# Reshaping a minibinder against a bacterial DUF6664 protein

The target was a bacterial DUF6664 domain-containing protein.

Target sequence: MNSLEKTDFYDLVERIKDSFMEIDSEIMVDLKKQDEEYADMCQELGEMESRYPFILEVTEGSGAISLTAKEHEIVRQYMSRMFEKETIERCQIYFRGHTDGYAYLKEIGVV

Starting binder: MISYRTQRKILRLASEVADAIENGKGDDPHLQKQVEIMVKKYSPEEIEAFLRLIIHQLRYRRQ

The predicted pose of the binder on its target:
């Protein structure tokens, strides 16, 4: 095995890692355009964030805050819905890996 | 190295900012507060990723 092939492989792996955030971002754009349920989830989550400002203090703030039992339940509902949305995104990333793999094979003439 | 949880937060905010730029709604107080938190809390590497993703999304949407 020659040294150029080793160097190119490590460089390729790092380049793939560097572009994953862009791919993840494209998935979100595509889902929002193509999947009405996903778009509705995005809108619902945004509306919860605006209506209940303590959500942002919990998820993005620093330091401790006190929540009433009702507020805590609202945060729990928000987190559950966010997890559902992210599950859809993960599934779409998985499919993107397959379609990109097929597109590559087609480009080099194997299929 | 940016953790997956932080990547997800950056991604969400970048998407909201790109939406606001396209729709002329950059004055939304909720969005401004989130950006302020990011600028104060996150590392320069994380802020760079945020800006890069905004630009990427704006370009991608125009395809």
């Amino acid at each position: 095995m020659n040294s150029l092939e080793k160097t190119d492989f490590y460089d390729l792996v790092e380049r793939i890692k560097d572009s994953f955030m862009e791919i993840d971002s494209e998935i979100m754009v595509d889902l929002k355009k193509q999947d009405e349920e996903y778009a509705d989830m995005c809108q619902e989550l945004g509306e919860m964030e605006s209506r209940y400002p303590f959500i942002l203090e919990v998820t993005e703030g620093s330091g401790a805050i006190s929540l009433t039992a009702k507020e805590h339940e609202i945060v729990r509902q928000y987190m559950s819905r966010m997890f559902e949305k992210e599950t859809i995104e993960r599934c779409q990333i998985y499919f993107r890996g397959h379609t990109d793999g097929y597109a590559y094979l087609k480009e080099i003439g194997v299929v | 190295m940016i953790s997956y949880r932080t990547q997800r937060k950056i991604l969400r905010l970048a998407s909201e900012v790109a939406d606001a730029i396209e729709n002329g709604k950059g004055d939304d107080p909720h969005l401004q507060k989130q950006v302020e938190i990011m600028v104060k809390k996150y590392s320069p590497e994380e802020i760079e990723a945020f800006l890069r993703l905004i630009i990427h999304q704006l370009r991608y949407r125009r395809q």

All structures and binding outcomes here were predicted by computer, not measured.

## 1. K to D at position 9

Of the starting binder and this candidate, the starting binder was predicted to bind far better, and it remained the reference. Its K9, on the first helix, formed a salt bridge with target E60 and a hydrogen bond to the backbone of target T59. The candidate could not be placed reliably, but repulsion between aspartate and E60 was a plausible cause.

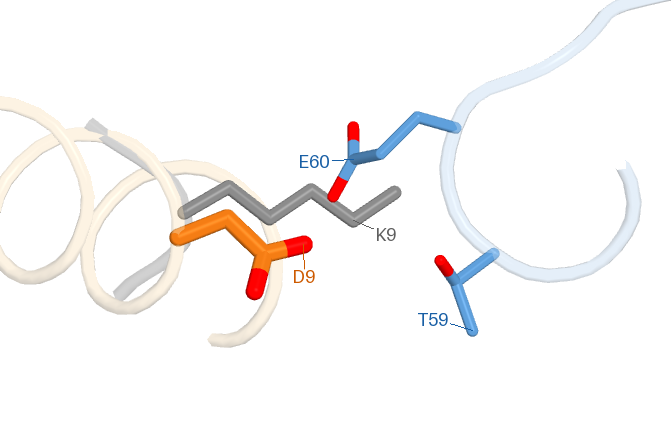
K (gray) to D (orange) at position 9, overlaid on the earlier pose, with target T59 and E60 (blue). Dashes in these pictures mark polar contacts in a single prediction; some don't hold up in repeat predictions, and the text doesn't count them.

## 2. K to R at position 33 and Q to K at position 34

Following these second-helix swaps, predicted binding was stronger, and the candidate became the reference. Binder K34 rested against target L56, as glutamine had, and added a salt bridge to target E49. Binder R33 lost the lysine's contacts with target L56 and E57. Elsewhere, binder R12 switched its salt bridge from target E49 to E86, and binder M38 met target E60. The added positive charge may have suited this acidic surface, but neither swap was tested alone.

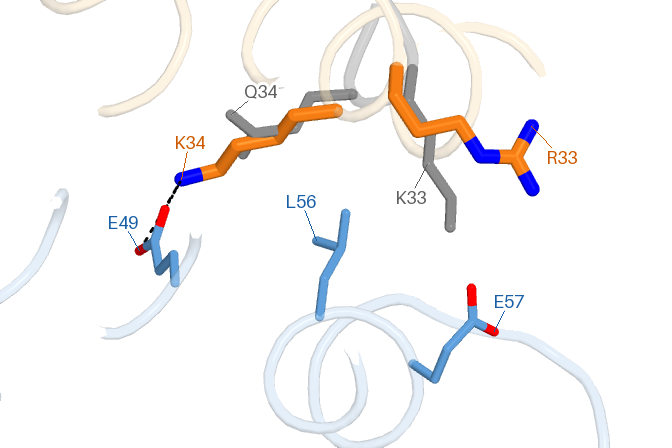
K to R at position 33 and Q to K at position 34, with target E49, L56 and E57.

## 3. R to A at position 62

The computed binding call was essentially no change, so the reference stood. Neither residue, near the end of the binder's third helix, made lasting contact with the target.

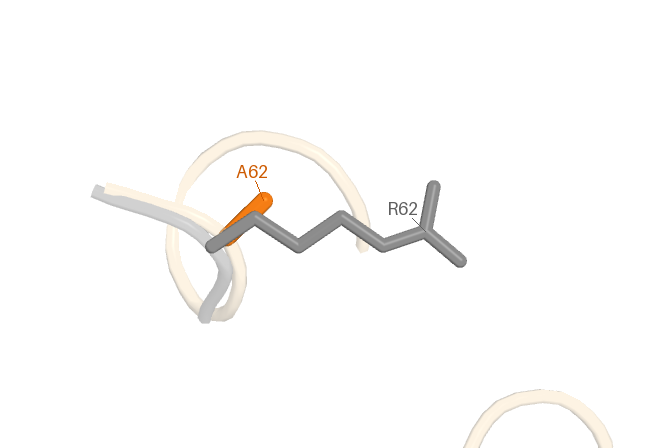
R to A at position 62, with no target residue near enough to show.

## 4. K to H at position 9

Between this candidate and the reference, the prediction favored the reference. Binder H9 still lay against target E60, but a hydrogen bond replaced the salt bridge, and binder M38 lost touch with E60. Histidine is mostly uncharged, so this result, like the aspartate one, suggested a need for positive charge here.

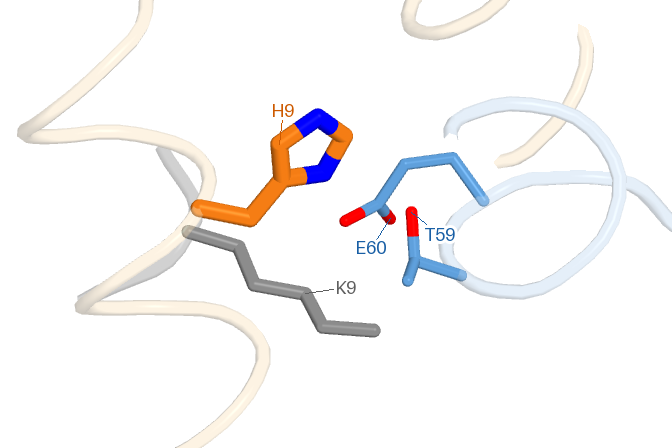
K to H at position 9, with target T59 and E60.

## 5. R to L at position 8

After this swap, modelled binding was weaker, and the reference was kept. Binder R8, on the first helix, had formed salt bridges with target D24 and E89, whereas the short, uncharged leucine only grazed D24. Binder R12 picked up a bridge to E89, apparently without making up the loss.

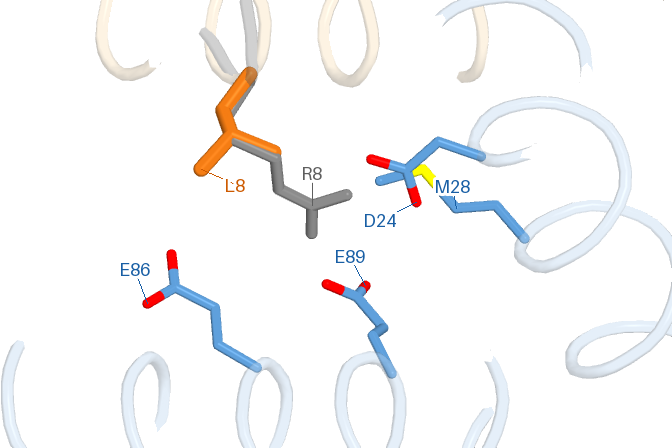
R to L at position 8, with target D24, M28, E86 and E89.

## 6. I to F at position 37 and H to F at position 56

The predicted call for this pair was a loss, leaving the reference in place. Binder F37 kept isoleucine's contacts with target L56 and E60 and added E57. On the third helix, binder F56 kept contact with target E22 and E26 and added S25, but lacked histidine's hydrogen bond to E26. The contacts did not reveal which swap was responsible.

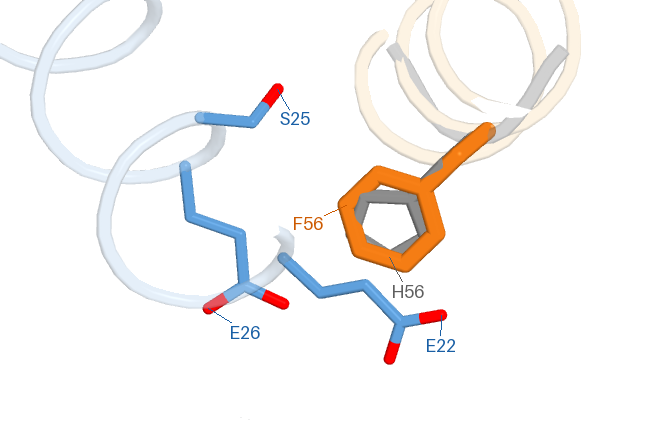
H to F at position 56, with target E22, S25 and E26.

## 7. Q to F at position 57 and Y to K at position 60

Of the two designs, the reference was by far the better predicted binder. Binder F57 still touched target S25 but lost glutamine's hydrogen bond to it and the contact with target V29. Binder Y60 had lain across target E26, V29 and D30, hydrogen-bonding to D30; lysine instead formed salt bridges with target E22 and E26.

The first helix's contacts shifted too, with binder L11 leaving target D24 and M28 for M21. Together, the swaps seemed to have changed how the binder sat, at a cost that new salt bridges did not repay.

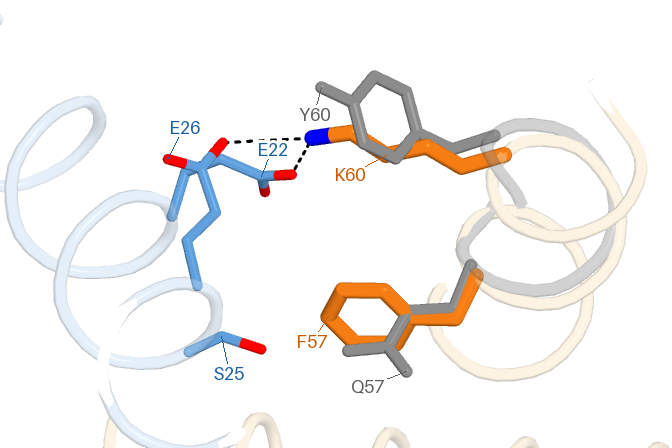
Q to F at position 57 and Y to K at position 60, with the old binder overlaid on the new pose beside target E22, S25 and E26.

## 8. R to Y at position 8

With this swap, the binder was expected to bind more weakly, so R8 stayed. Tyrosine leaned on target M28 and E86 and hydrogen-bonded to target K85 and E89. These neutral contacts apparently could not replace arginine's salt bridges to target D24 and E89.

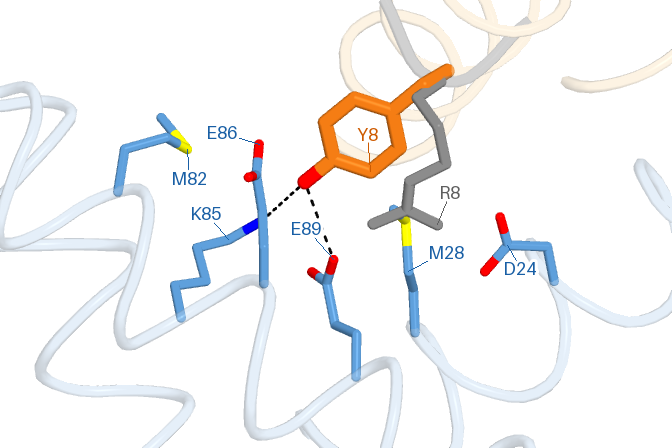
R to Y at position 8, with target D24, M28, M82, K85, E86 and E89.

## 9. D to E at position 19

The modelled verdict was about equal binding, and the reference stood. Binder E19 preserved aspartate's salt bridge with target K32, and its longer side chain also rested against that lysine. A bridge appeared between binder R33 and target E57, with no evident net benefit.

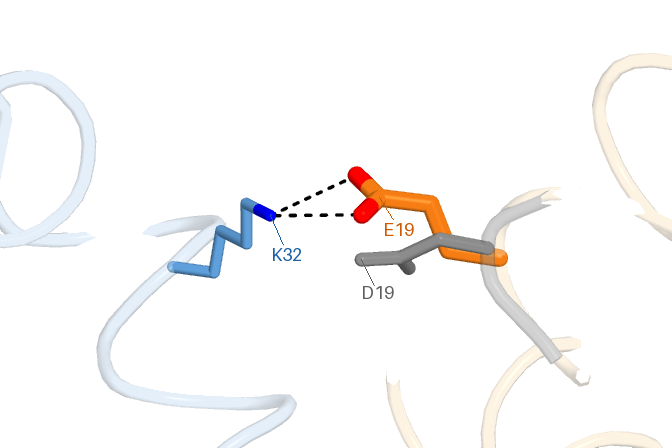
D to E at position 19, with target K32.

## 10. D to W at position 19 and R to Q at position 61

Neither this candidate nor the reference was clearly the better predicted binder, so the swaps were dropped. Binder W19 traded the salt bridge to target K32 for packing against K32 and K33. Binder Q61, like arginine, touched target V29 and made a backbone hydrogen bond to target K33. The bridge at position 19 thus looked replaceable, at least in this pairing.

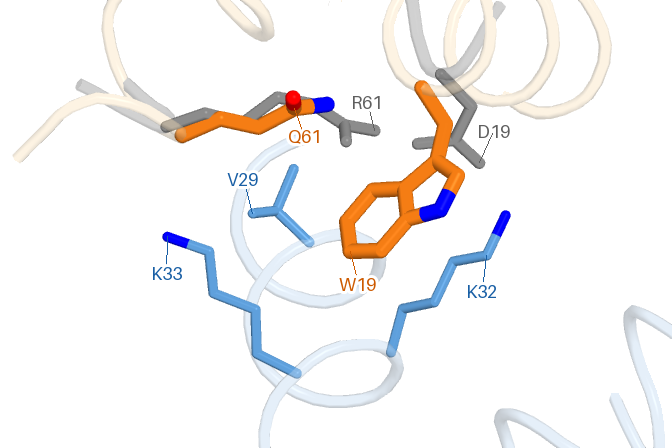
D to W at position 19 and R to Q at position 61, with target V29, K32 and K33.

## 11. R to T at position 8

Following this swap, computed binding weakened, and the reference held. Threonine made no stable target contact, forfeiting the bridges to target D24 and E89, although binder R33 gained one to target E57. Aliphatic, aromatic and small polar replacements had now all fallen short, suggesting that arginine's charge and reach mattered.

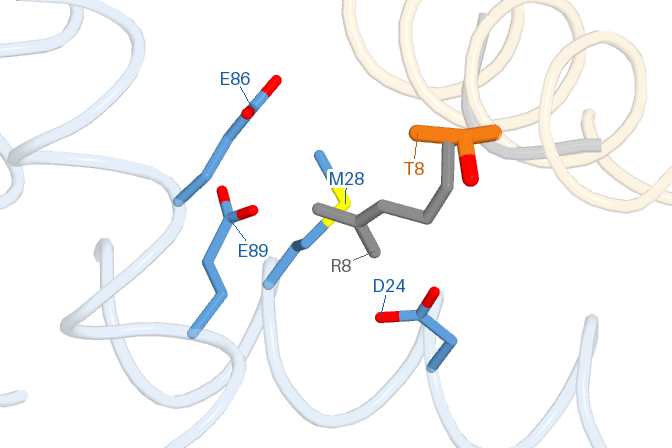
R to T at position 8, with target D24, M28, E86 and E89.

## 12. L to H at position 11 and Y to R at position 60

The predicted call was no real change in binding, and the reference stayed. Binder L11 had nestled against target D24, S25 and M28; histidine instead touched F20, M21 and D24, hydrogen-bonding to the last. Binder R60 kept contact with target E26, lost V29 and replaced tyrosine's hydrogen bond to D30 with a salt bridge. Each swap may have been harmless, or their effects may have cancelled.

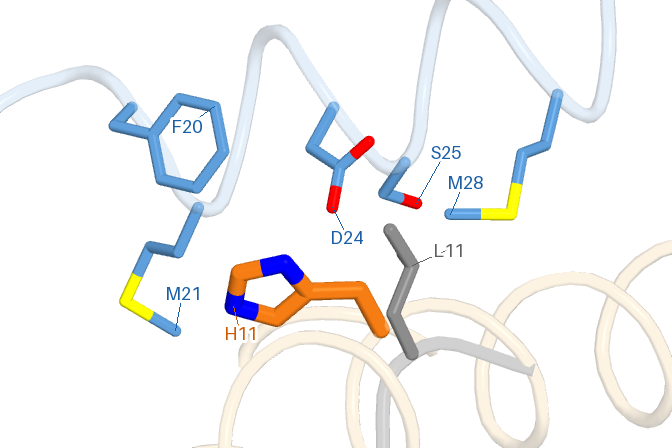
L to H at position 11, with target F20, M21, D24, S25 and M28.

## 13. Q to W at position 57

Of the two, the reference was modelled as the better binder and was retained. Binder W57 spread over target M28, V29 and K32 but gave up glutamine's hydrogen bond to target S25. Both candidates with an aromatic residue here had lost that bond, hinting that the site preferred a slimmer, polar side chain.

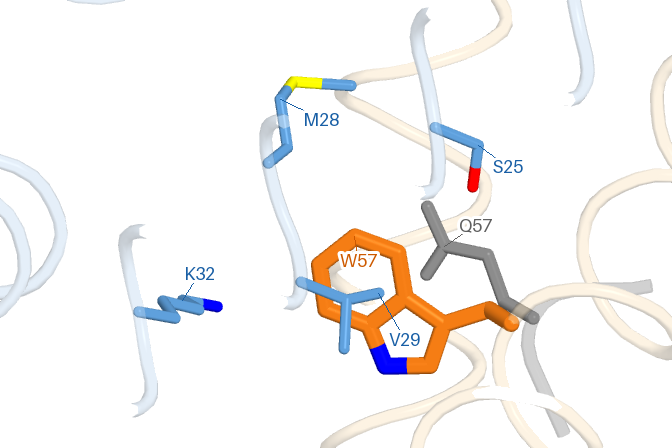
Q to W at position 57, with target S25, M28, V29 and K32.

## 14. L to Y at position 11

After this swap, predicted binding was far weaker, and the candidate was discarded. Binder Y11 kept contact with target D24 and M28 but exchanged S25 for M21. On the third helix, binder R52 lost its salt bridge to target E22. The large ring may have crowded the interface enough to disturb contacts elsewhere.

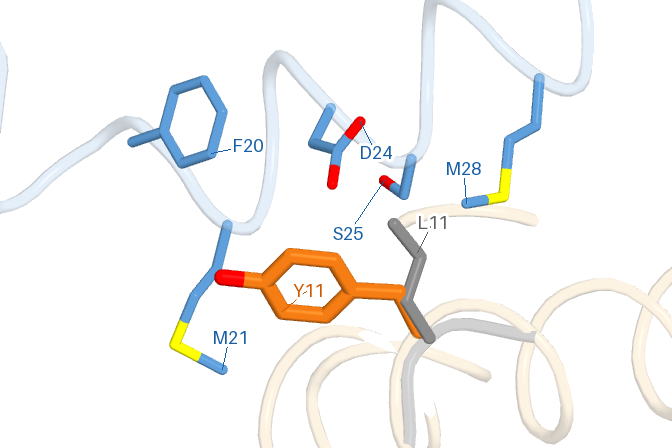
L to Y at position 11, with target F20, M21, D24, S25 and M28.

## 15. L to V at position 11

The computed binding call was a gain, making this candidate the reference. Binder V11 retained leucine's contacts with target D24, S25 and M28 and added M21. Binder I10 and A49 also reached target M21, and binder R12 reached target M28, though binder K9 no longer pressed against target E60. The smaller side chain probably let its neighbors settle closer, consistent with tyrosine having been too bulky.

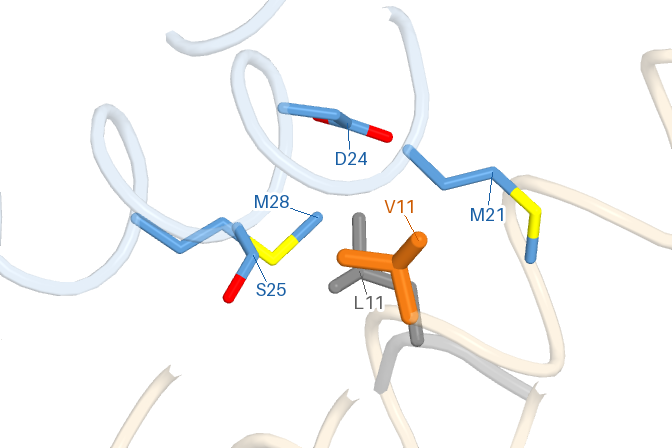
L to V at position 11, with target M21, D24, S25 and M28.

## 16. H to F at position 56

Between this candidate and the reference, the candidate was predicted to bind better, and it took over. Binder F56 lost histidine's hydrogen bond to target E26 but covered target S25 as well as E22 and E26. Binder R12 gained a salt bridge to target E89, while binder I10 left target M21.

Broader packing plausibly outweighed the lost bond. The result also cast suspicion on binder F37 in candidate 6, although that design differed at position 11 too.

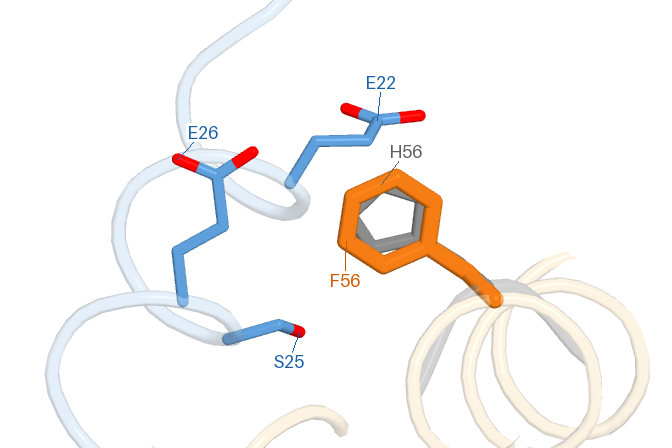
H to F at position 56, with target E22, S25 and E26.

## 17. F to R at position 56

Following this swap, the binder was expected to bind far more weakly, so F56 stayed. Arginine touched target E22 and formed a salt bridge with E26 but lost S25. Binder R12 also lost its bridge to target E89, and binder H30 its hydrogen bond to target E49. Despite the flanking glutamates, this site seemed to reward a flat ring more than a complementary charge.

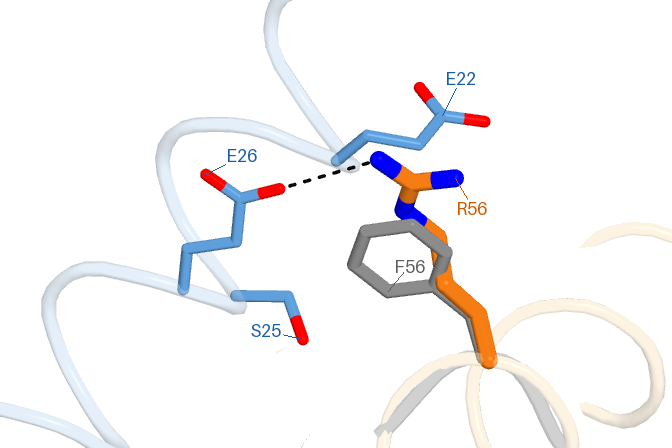
F to R at position 56, with target E22, S25 and E26.

## The final design

Candidate 16 was the best overall and was predicted to bind far better than the starting binder. It carried L to V at position 11, K to R at position 33, Q to K at position 34 and H to F at position 56.

Final binder: MISYRTQRKIVRLASEVADAIENGKGDDPHLQRKVEIMVKKYSPEEIEAFLRLIIFQLRYRRQ

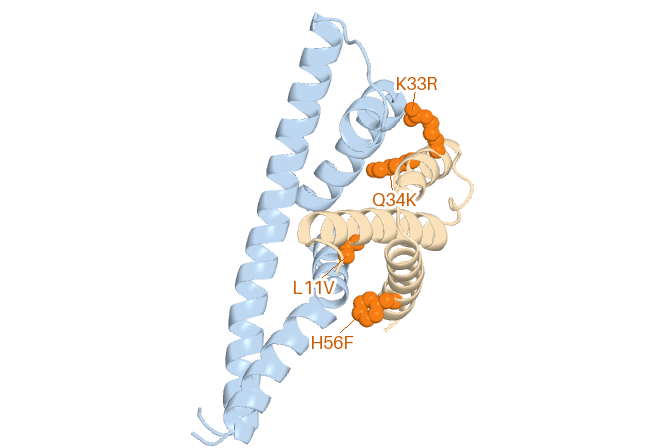
The final complex, with the target pale blue, the binder pale orange and the changed side chains as orange spheres.

## What this target wanted

The predictions favored a snugly packed center flanked by positive charges. Against the target helix running through M21, S25 and V29, they preferred a compact hydrophobic residue at binder position 11, phenylalanine at 56 and a hydrogen-bonding glutamine at 57. Binder L53 and Y60 extended that surface, though neither was tested alone.

Around it, they favored binder R8 facing target D24 and E89, and binder K9 facing target E60. Binder R33 and K34 helped as a pair, and in the final model they bridged to target E57 and E49, respectively. Binder positions 19, 61 and 62 tolerated the swaps tried.

The predictions argued against removing the positive charge at binder position 8 or 9, and especially against reversing it at 9. They also disfavored tyrosine at 11, bulky aromatics at 57 and arginine in place of the ring at 56.